# Shaping a minibinder against a Psychroflexus nucleoid-associated protein

The target is the nucleoid-associated protein SAMN04488027_10875 from Psychroflexus: MFGDMMGMMNKIKETQAKVEETKKRLETVTLLEKSNDELLTVKITANREIKSIEIDDELLQDKEQLEDYLILTINKAIKKAGEVNEAEISAVAKDGLPDIPGLTS

The starting design is a 70-residue minibinder: DPNLSLEQRGRRERERIGEAVVALGRAMAREILRRAGGRLSPEVAAMQREVMQEASNLGRFIADPDATPQ

Here is the predicted structure of the unmutated complex.
Amino acid sequence: MFGDMMGMMNKIKETQAKVEETKKRLETVTLLEKSNDELLTVKITANREIKSIEIDDELLQDKEQLEDYLILTINKAIKKAGEVNEAEISAVAKDGLPDIPGLTS
Amino acid sequence: DPNLSLEQRGRRERERIGEAVVALGRAMAREILRRAGGRLSPEVAAMQREVMQEASNLGRFIADPDATPQ
Repeated sequence: MFGDMMGMMNKIKETQAKVEETKKRLETVTLLEKSNDELLTVKITANREIKSIEIDDELLQDKEQLEDYLILTINKAIKKAGEVNEAEISAVAKDGLPDIPGLTS
Repeated sequence: DPNLSLEQRGRRERERIGEAVVALGRAMAREILRRAGGRLSPEVAAMQREVMQEASNLGRFIADPDATPQ
């Protein structure tokens, strides 16, 4: 709790810096998303940057099948990365500003 | 809401936090005016604007996954 206006402003500025640091760190946090049969693996950052795609040779036999696997697995990877990103940012913001009404459920 | 997806709950949570930060800025702006005896001088208005700007920037930065610092 702030007993001073300057202290509360400093907390806002500190939280801004923490959120910035977290957004930068999420550029290096990686996740692996695989097709159900594990023939396709997508490595993605929590900032939604795809780092690698590993394709089993079996998937190279049918172009349309490979396209289906890519669409499904990449979209799943993007969604998962977004969920991690949002959870991490929300946690940091709540930790930096614990006395704001309505932040706790 | 337990019926929302994890992504939907995450987005709503960030939006709620962003809105709460803006509300904090408004409360601080009101307190600045109260400390000045309710008198809105140019100096008090400048302090209010700074507080609201910082709170709005943070609130937007939290709520918007694509926001970058300026």

The site is largely helical. The target's N-terminal stretch is rich in hydrophobic residues, including Phe2, Met5, Met8, Met9 and Ile12, then turns polar at Gln16, Glu20 and Lys23. Toward its C-terminus, the target offers a helical surface from Lys79 to Lys94 and a loop carrying Leu97, Ile100 and Leu103.

All structures and binding effects here are computed, and only experiments could confirm them. Each candidate is built from and compared with the template, the best design so far. The first template is the starting design, which has no reliable placement on the target. Residues belong to the binder unless marked as the target's.

1. What does p.Glu31Asp do in helix 1? The candidate ranks worse, and the template stays. Aspartate keeps the negative charge on a shorter side chain and generally suits helices less well. Neither design docks convincingly, so there are no contacts to explain the difference.

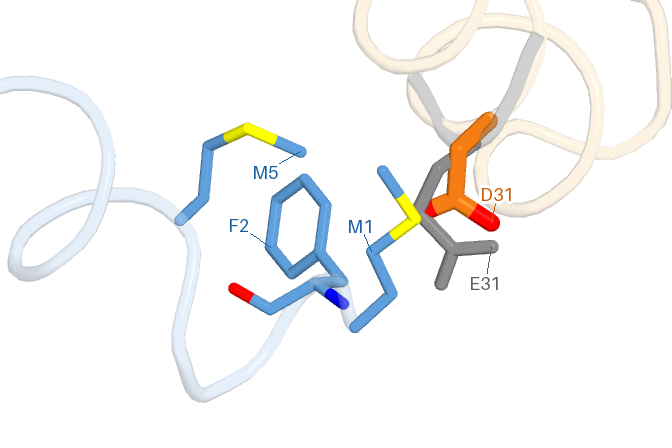
The p.Glu31Asp substitution, with the old side chain in gray, the new one in orange and target Met1, Phe2 and Met5 in blue. Each close-up shows one of several predicted models, with close polar atoms joined by dashes; the discussion ignores those that don't recur across predictions.

2. How does p.Gly10Gln fare, earlier in the same helix? Computed binding is about the same, and the substitution is not kept. Glutamine usually supports a helix better than glycine, but the binder's position on the target remains uncertain.

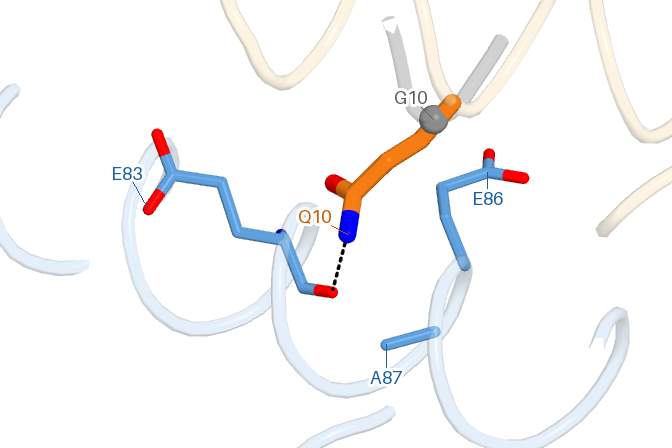
The p.Gly10Gln substitution with target Glu83, Glu86 and Ala87.

3. What comes of p.Arg35Ile in helix 1? Predicted affinity rises, and this candidate becomes the template. The binder now has a credible pose, with Ile35 resting against target Met1 and Phe2. Nonpolar contact with this greasy end of the target plausibly helps it settle.

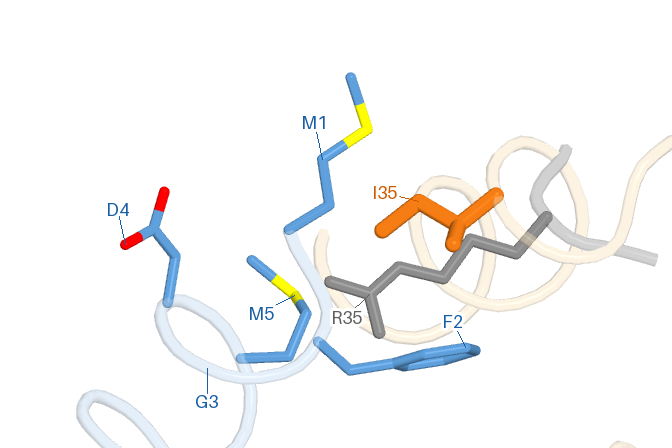
The p.Arg35Ile substitution with target residues Met1 through Met5.

4. What happens with p.Leu24Ile/p.Arg34Glu, both in helix 1? The pair underperforms badly in silico and is dropped. In the template, Leu24 lies against target Met8 and Ile100, while Arg34 has no consistent partner. The candidate loses its defined pose. Isoleucine's branching near the backbone may spoil the fit, but the charge reversal at position 34 could also contribute.

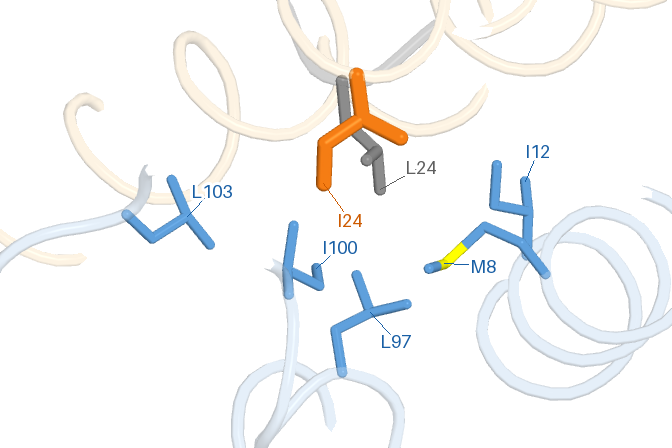
The p.Leu24Ile substitution with target Met8, Ile12, Leu97, Ile100 and Leu103.

5. How does p.Glu31Met compare with the template? It is predicted to bind worse, so Glu31 stays. Methionine might seem a natural neighbor for target Met5, but glutamate already packs there, and the new side chain does the same. The contacts do not account for the decline.

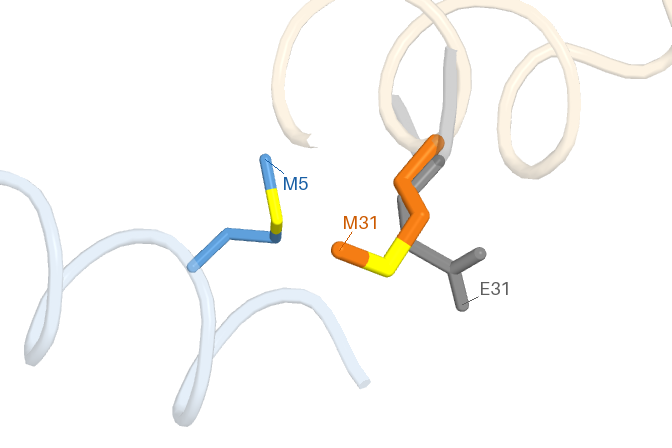
The p.Glu31Met substitution beside target Met5.

6. What is the effect of p.Arg14Asn/p.Ile32Met in helix 1? Computed binding goes up sharply, and both substitutions enter the template. Arg14 forms a salt bridge with target Glu86, whereas Asn14 hydrogen-bonds to that residue's backbone and sits against target Ser90. Met32 packs against target Phe2 and Met5, which Ile32 only grazes. Elsewhere, Leu58 gains a backbone hydrogen bond with target Gln16, and Glu54 loses contact with target Met9. A compact polar residue and a flexible hydrophobic one may together seat the helix better, though their shares cannot be separated.

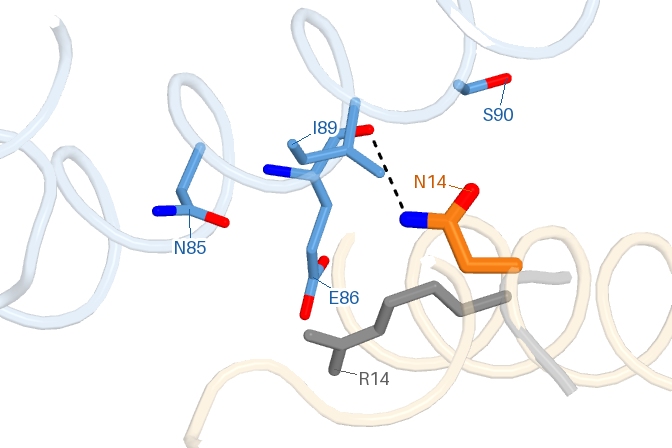
The p.Arg14Asn substitution with target Asn85, Glu86, Ile89 and Ser90.

7. Where does p.Leu6Asp/p.Asn14Tyr/p.Val21Arg/p.Met28Phe, all in helix 1, leave the design? It ranks far worse and is discarded, with no dependable pose. In the template, Leu6 brushes target Glu83, and Val21 brushes target Leu97 and Ile100. Asn14 makes its hydrogen bond, and Met28 nestles among target Met5, Met8, Met9 and Ile12. A charge beside the hydrophobic loop or a bulky ring at either contact could be disruptive, but no single cause is isolated.

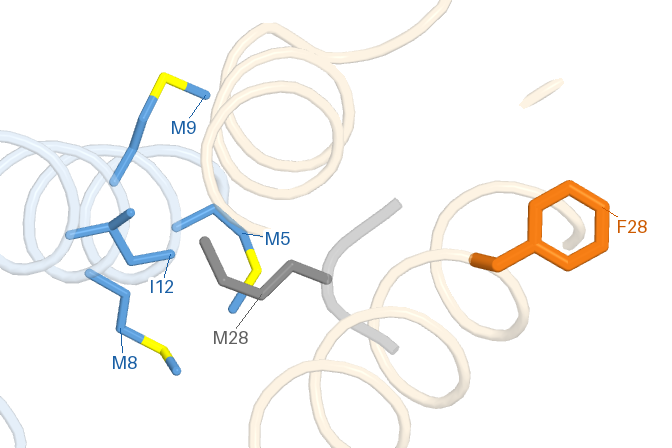
The p.Met28Phe substitution laid onto the template's pose, with target Met5, Met8, Met9 and Ile12.

8. What does p.Asn14Gln do on its own? Predicted affinity falls steeply, and Asn14 is retained. Gln14 still touches target Glu86 but loses both the hydrogen bond to its backbone and the contact with target Ser90. A new contact between Phe61 and target Gln16 does not compensate. Since glutamine carries the same amide one carbon farther out, precise reach appears to matter here.

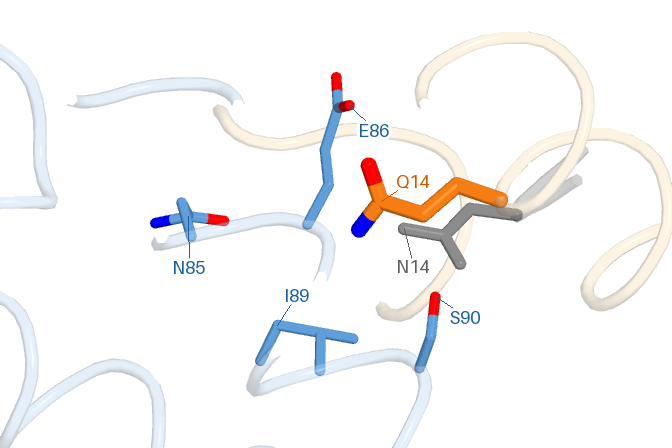
The p.Asn14Gln substitution with target Asn85, Glu86, Ile89 and Ser90.

9. How does the design respond to p.Ile62Arg in helix 2? It is predicted to bind far worse, and the template stands. Ile62 rests on target Ile89 and Ala93, while the arginine version cannot be placed with confidence. That small nonpolar patch probably has no good way to accommodate a long, charged side chain.

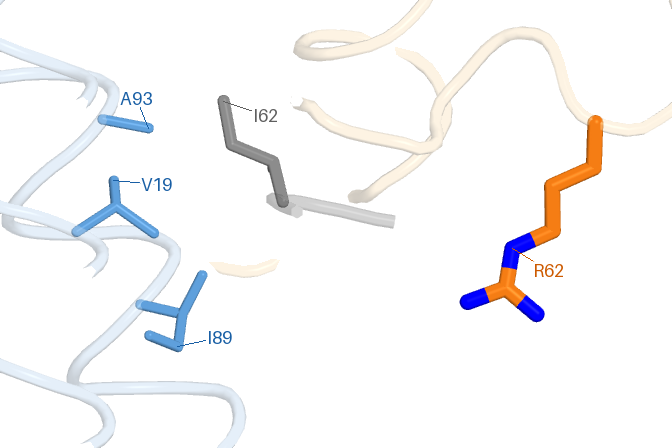
The p.Ile62Arg substitution laid onto the template's pose, with target Val19, Ile89 and Ala93.

10. What follows from p.Leu6Gln/p.Leu58Ile, one in each helix? Computed binding goes down a long way, so neither is kept. Gln6 makes fuller contact with target Glu83 than Leu6 does. Ile58 still meets target Ile12 and Gln16, but trades target Thr15 for Lys13 and lacks Leu58's backbone hydrogen bond. Met28 also leaves target Ile12, and Glu54 replaces Glu50 against target Met9. This suggests that altered branching at position 58 shifts helix 2, though the two substitutions are not tested apart.

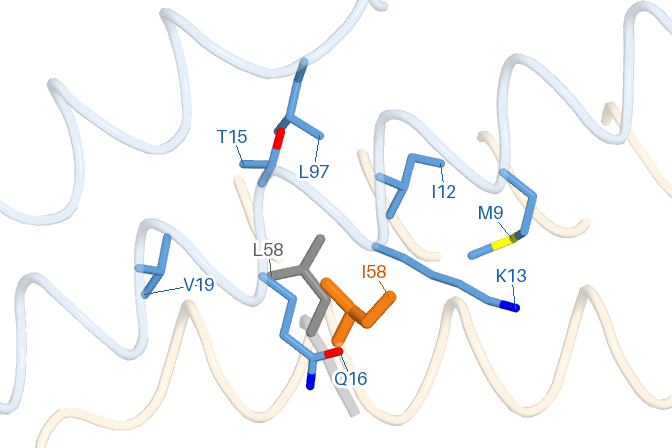
The p.Leu58Ile substitution with target residues including Ile12, Lys13, Thr15 and Gln16.

11. What about p.Glu7Asp/p.Ile62Leu, again spanning both helices? This candidate underperforms in silico and is set aside. Glu7 lightly touches target Lys79, Glu83 and Glu86, whereas the shorter Asp7 holds no steady contact. Leu62 keeps target Ala93 but meets target Val19 in place of Ile89. Either the lost reach or the changed shape could be responsible.

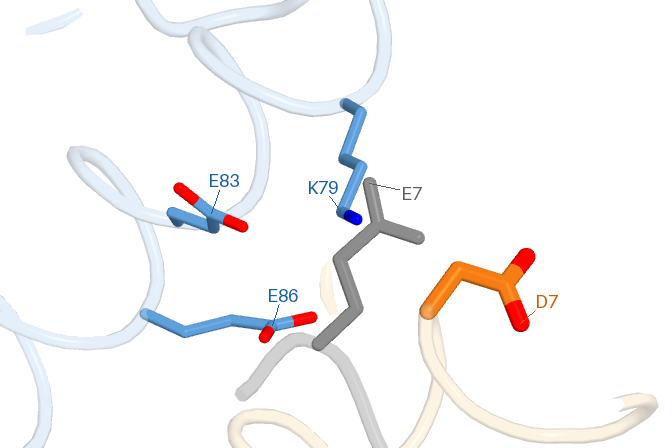
The p.Glu7Asp substitution with target Lys79, Glu83 and Glu86.

12. How does p.Leu24Val/p.Ala55Met turn out? It ranks far worse, leaving the template unchanged. In helix 1, the smaller Val24 keeps target Ile100 but no longer reaches target Met8. In helix 2, Met55 presses on target Ile12, which alanine hardly touches. Meanwhile, Leu58 loses target Ile12 and Thr15, along with its backbone hydrogen bond to target Gln16. Methionine may be crowding out a useful neighbor, and the thinner packing at position 24 may add to the cost.

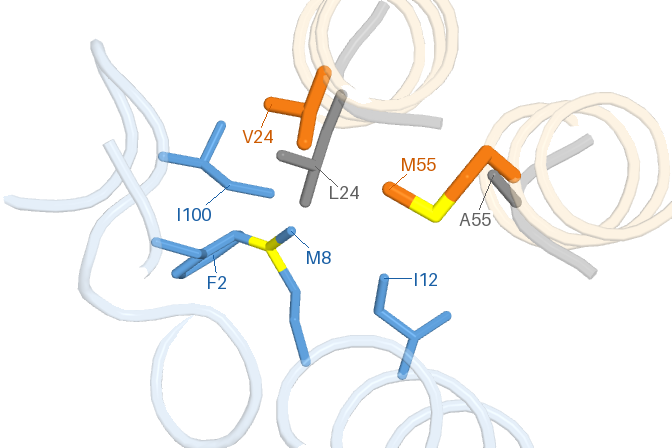
The p.Leu24Val/p.Ala55Met substitutions with target Phe2, Met8, Ile12 and Ile100.

13. What results from p.Ala20Leu/p.Ile35Arg/p.Glu54Leu/p.Phe61Ser, two in each helix? The candidate outperforms the template in silico and replaces it. Leu20 packs against target Ile100, which alanine only skims. Arginine, back at position 35, keeps isoleucine's contact with target Phe2 and adds target Met5 and a salt bridge to target Asp4, so its long stem can supply nonpolar contact too. Leu54 retains target Lys13 and adds target Met9. Where Phe61 leans on target Glu20 and Lys23, Ser61 hydrogen-bonds to target Gln16 and Glu20 and keeps the backbone hydrogen bond with target Lys23. Met28 loses target Ile12. Each new side chain seems matched to its surroundings, but the gain belongs to the group.

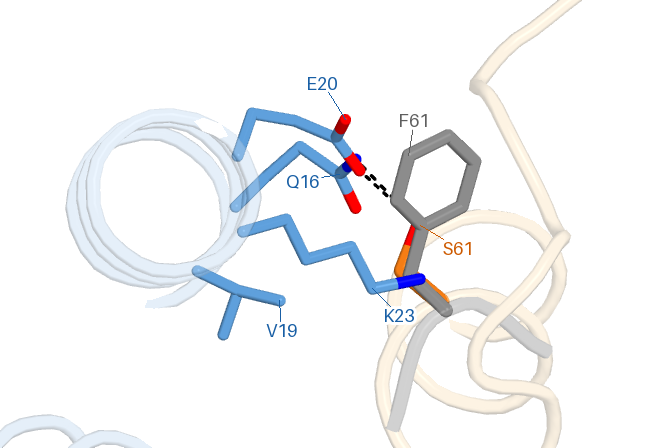
The p.Phe61Ser substitution with target Gln16, Val19, Glu20 and Lys23.

14. How does p.Met32Val/p.Leu58Ser/p.Ser61Trp/p.Ala67Asp perform, across both helices and the tail loop? Predicted affinity falls heavily, and the set is rejected. No trustworthy pose remains. Valine shortens the side chain that reaches target Phe2 and Met5, and serine removes the bulk that covers target Ile12, Thr15 and Gln16. Tryptophan replaces Ser61's hydrogen-bonding hydroxyl with a large ring system, and aspartate adds charge where Ala67 has a backbone hydrogen bond with target Lys23. Any of these might contribute.

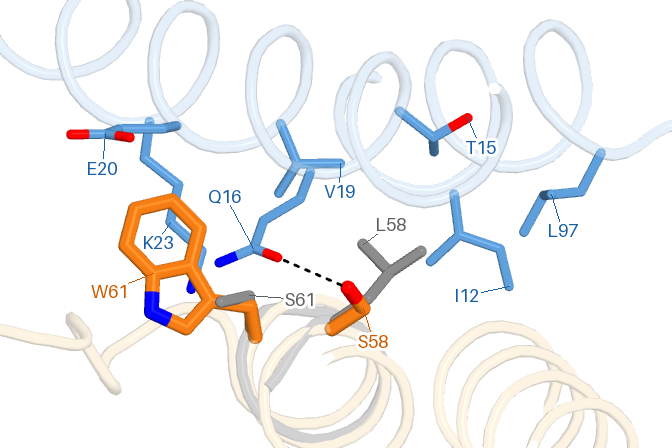
The p.Leu58Ser/p.Ser61Trp substitutions with target residues including Ile12, Thr15, Gln16, Glu20 and Lys23.

15. What does p.Ile17Ala/p.Met28Phe bring to helix 1? The candidate is predicted to bind much worse and is not carried forward. Ile17 packs against target Ser90, Lys94 and Leu103, none of which alanine holds. Phe28 keeps methionine's contacts with target Met5 and Met8 and adds target Met9. Elsewhere, Glu13 loses its salt bridge to target Lys94, Asn14 leaves target Ser90, and Leu24 leaves target Met8. Ile17 may brace this part of the helix, although the rigid ring at position 28 could also displace it.

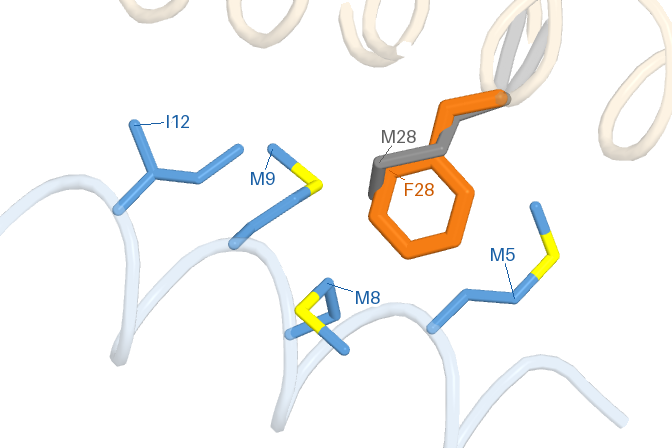
The p.Met28Phe substitution with target Met5, Met8, Met9 and Ile12.

16. What happens with p.Val44Leu in helix 2? Computed binding is essentially level, and Val44 stays. Both side chains make only glancing contact with target Phe2, which suggests a position at the margin of the interface.

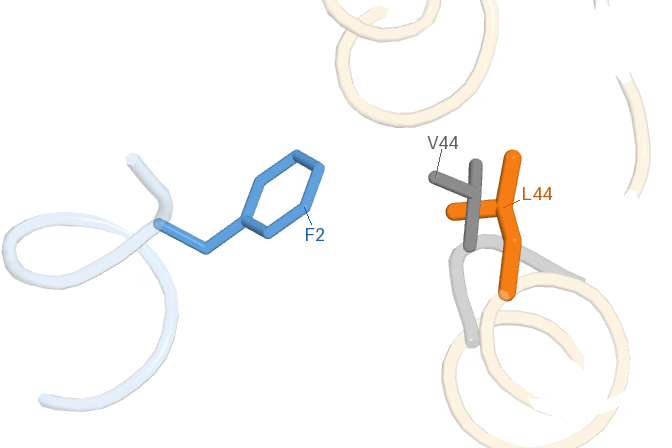
The p.Val44Leu substitution near target Phe2.

The best design overall is candidate 13, which ranks far better than the start and has a confidently predicted interface. With position 35 back to arginine, its net change is p.Arg14Asn/p.Ala20Leu/p.Ile32Met/p.Glu54Leu/p.Phe61Ser.

Its sequence is: DPNLSLEQRGRRENERIGELVVALGRAMAREMLRRAGGRLSPEVAAMQREVMQLASNLGRSIADPDATPQ

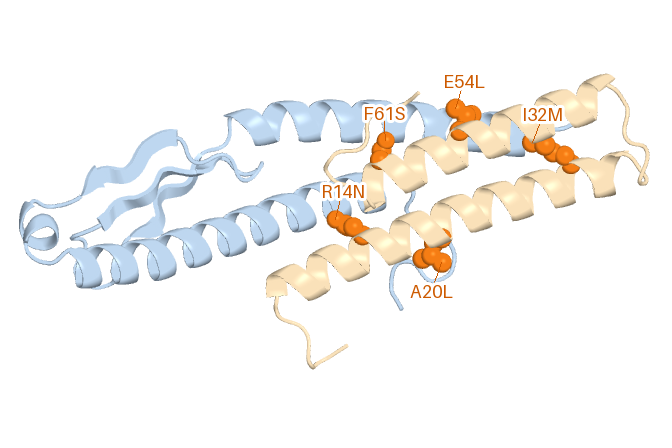
The final complex, with the target in pale blue, the binder in pale orange and side chains that differ from the start as orange spheres.

For this target, the predictions favor broad hydrophobic coverage from both binder helices. Met28, Met32, Met47, Val51 and Leu54 cover the target's Phe2 and nearby methionines, while Leu20 and Leu24 meet target Ile100. Ile17 spans target Ser90, Lys94 and Leu103, Leu58 sits on target Ile12, Thr15 and Gln16, and Ile62 fits target Ile89 and Ala93. Most of these preferences are inferred from contacts or grouped substitutions.

At the polar patches, the predictions favor side chains of suitable length. Asn14, bonded to the backbone of target Glu86, is the clearest case. The best design also uses a small hydroxyl at position 61 for target Gln16 and Glu20, with salt bridges from Glu7, Glu13, Arg35 and Glu50 to target Arg48, Lys94, Asp4 and Lys13, respectively.

Single substitutions argue against glutamine at position 14, arginine at 62, and aspartate or methionine at 31. Grouped ones caution, less directly, against shrinking Ile17, replacing Leu24 or Leu58, or putting phenylalanine at 28. Even a swap that preserves a residue's chemistry can lower predicted binding when it changes reach or branching.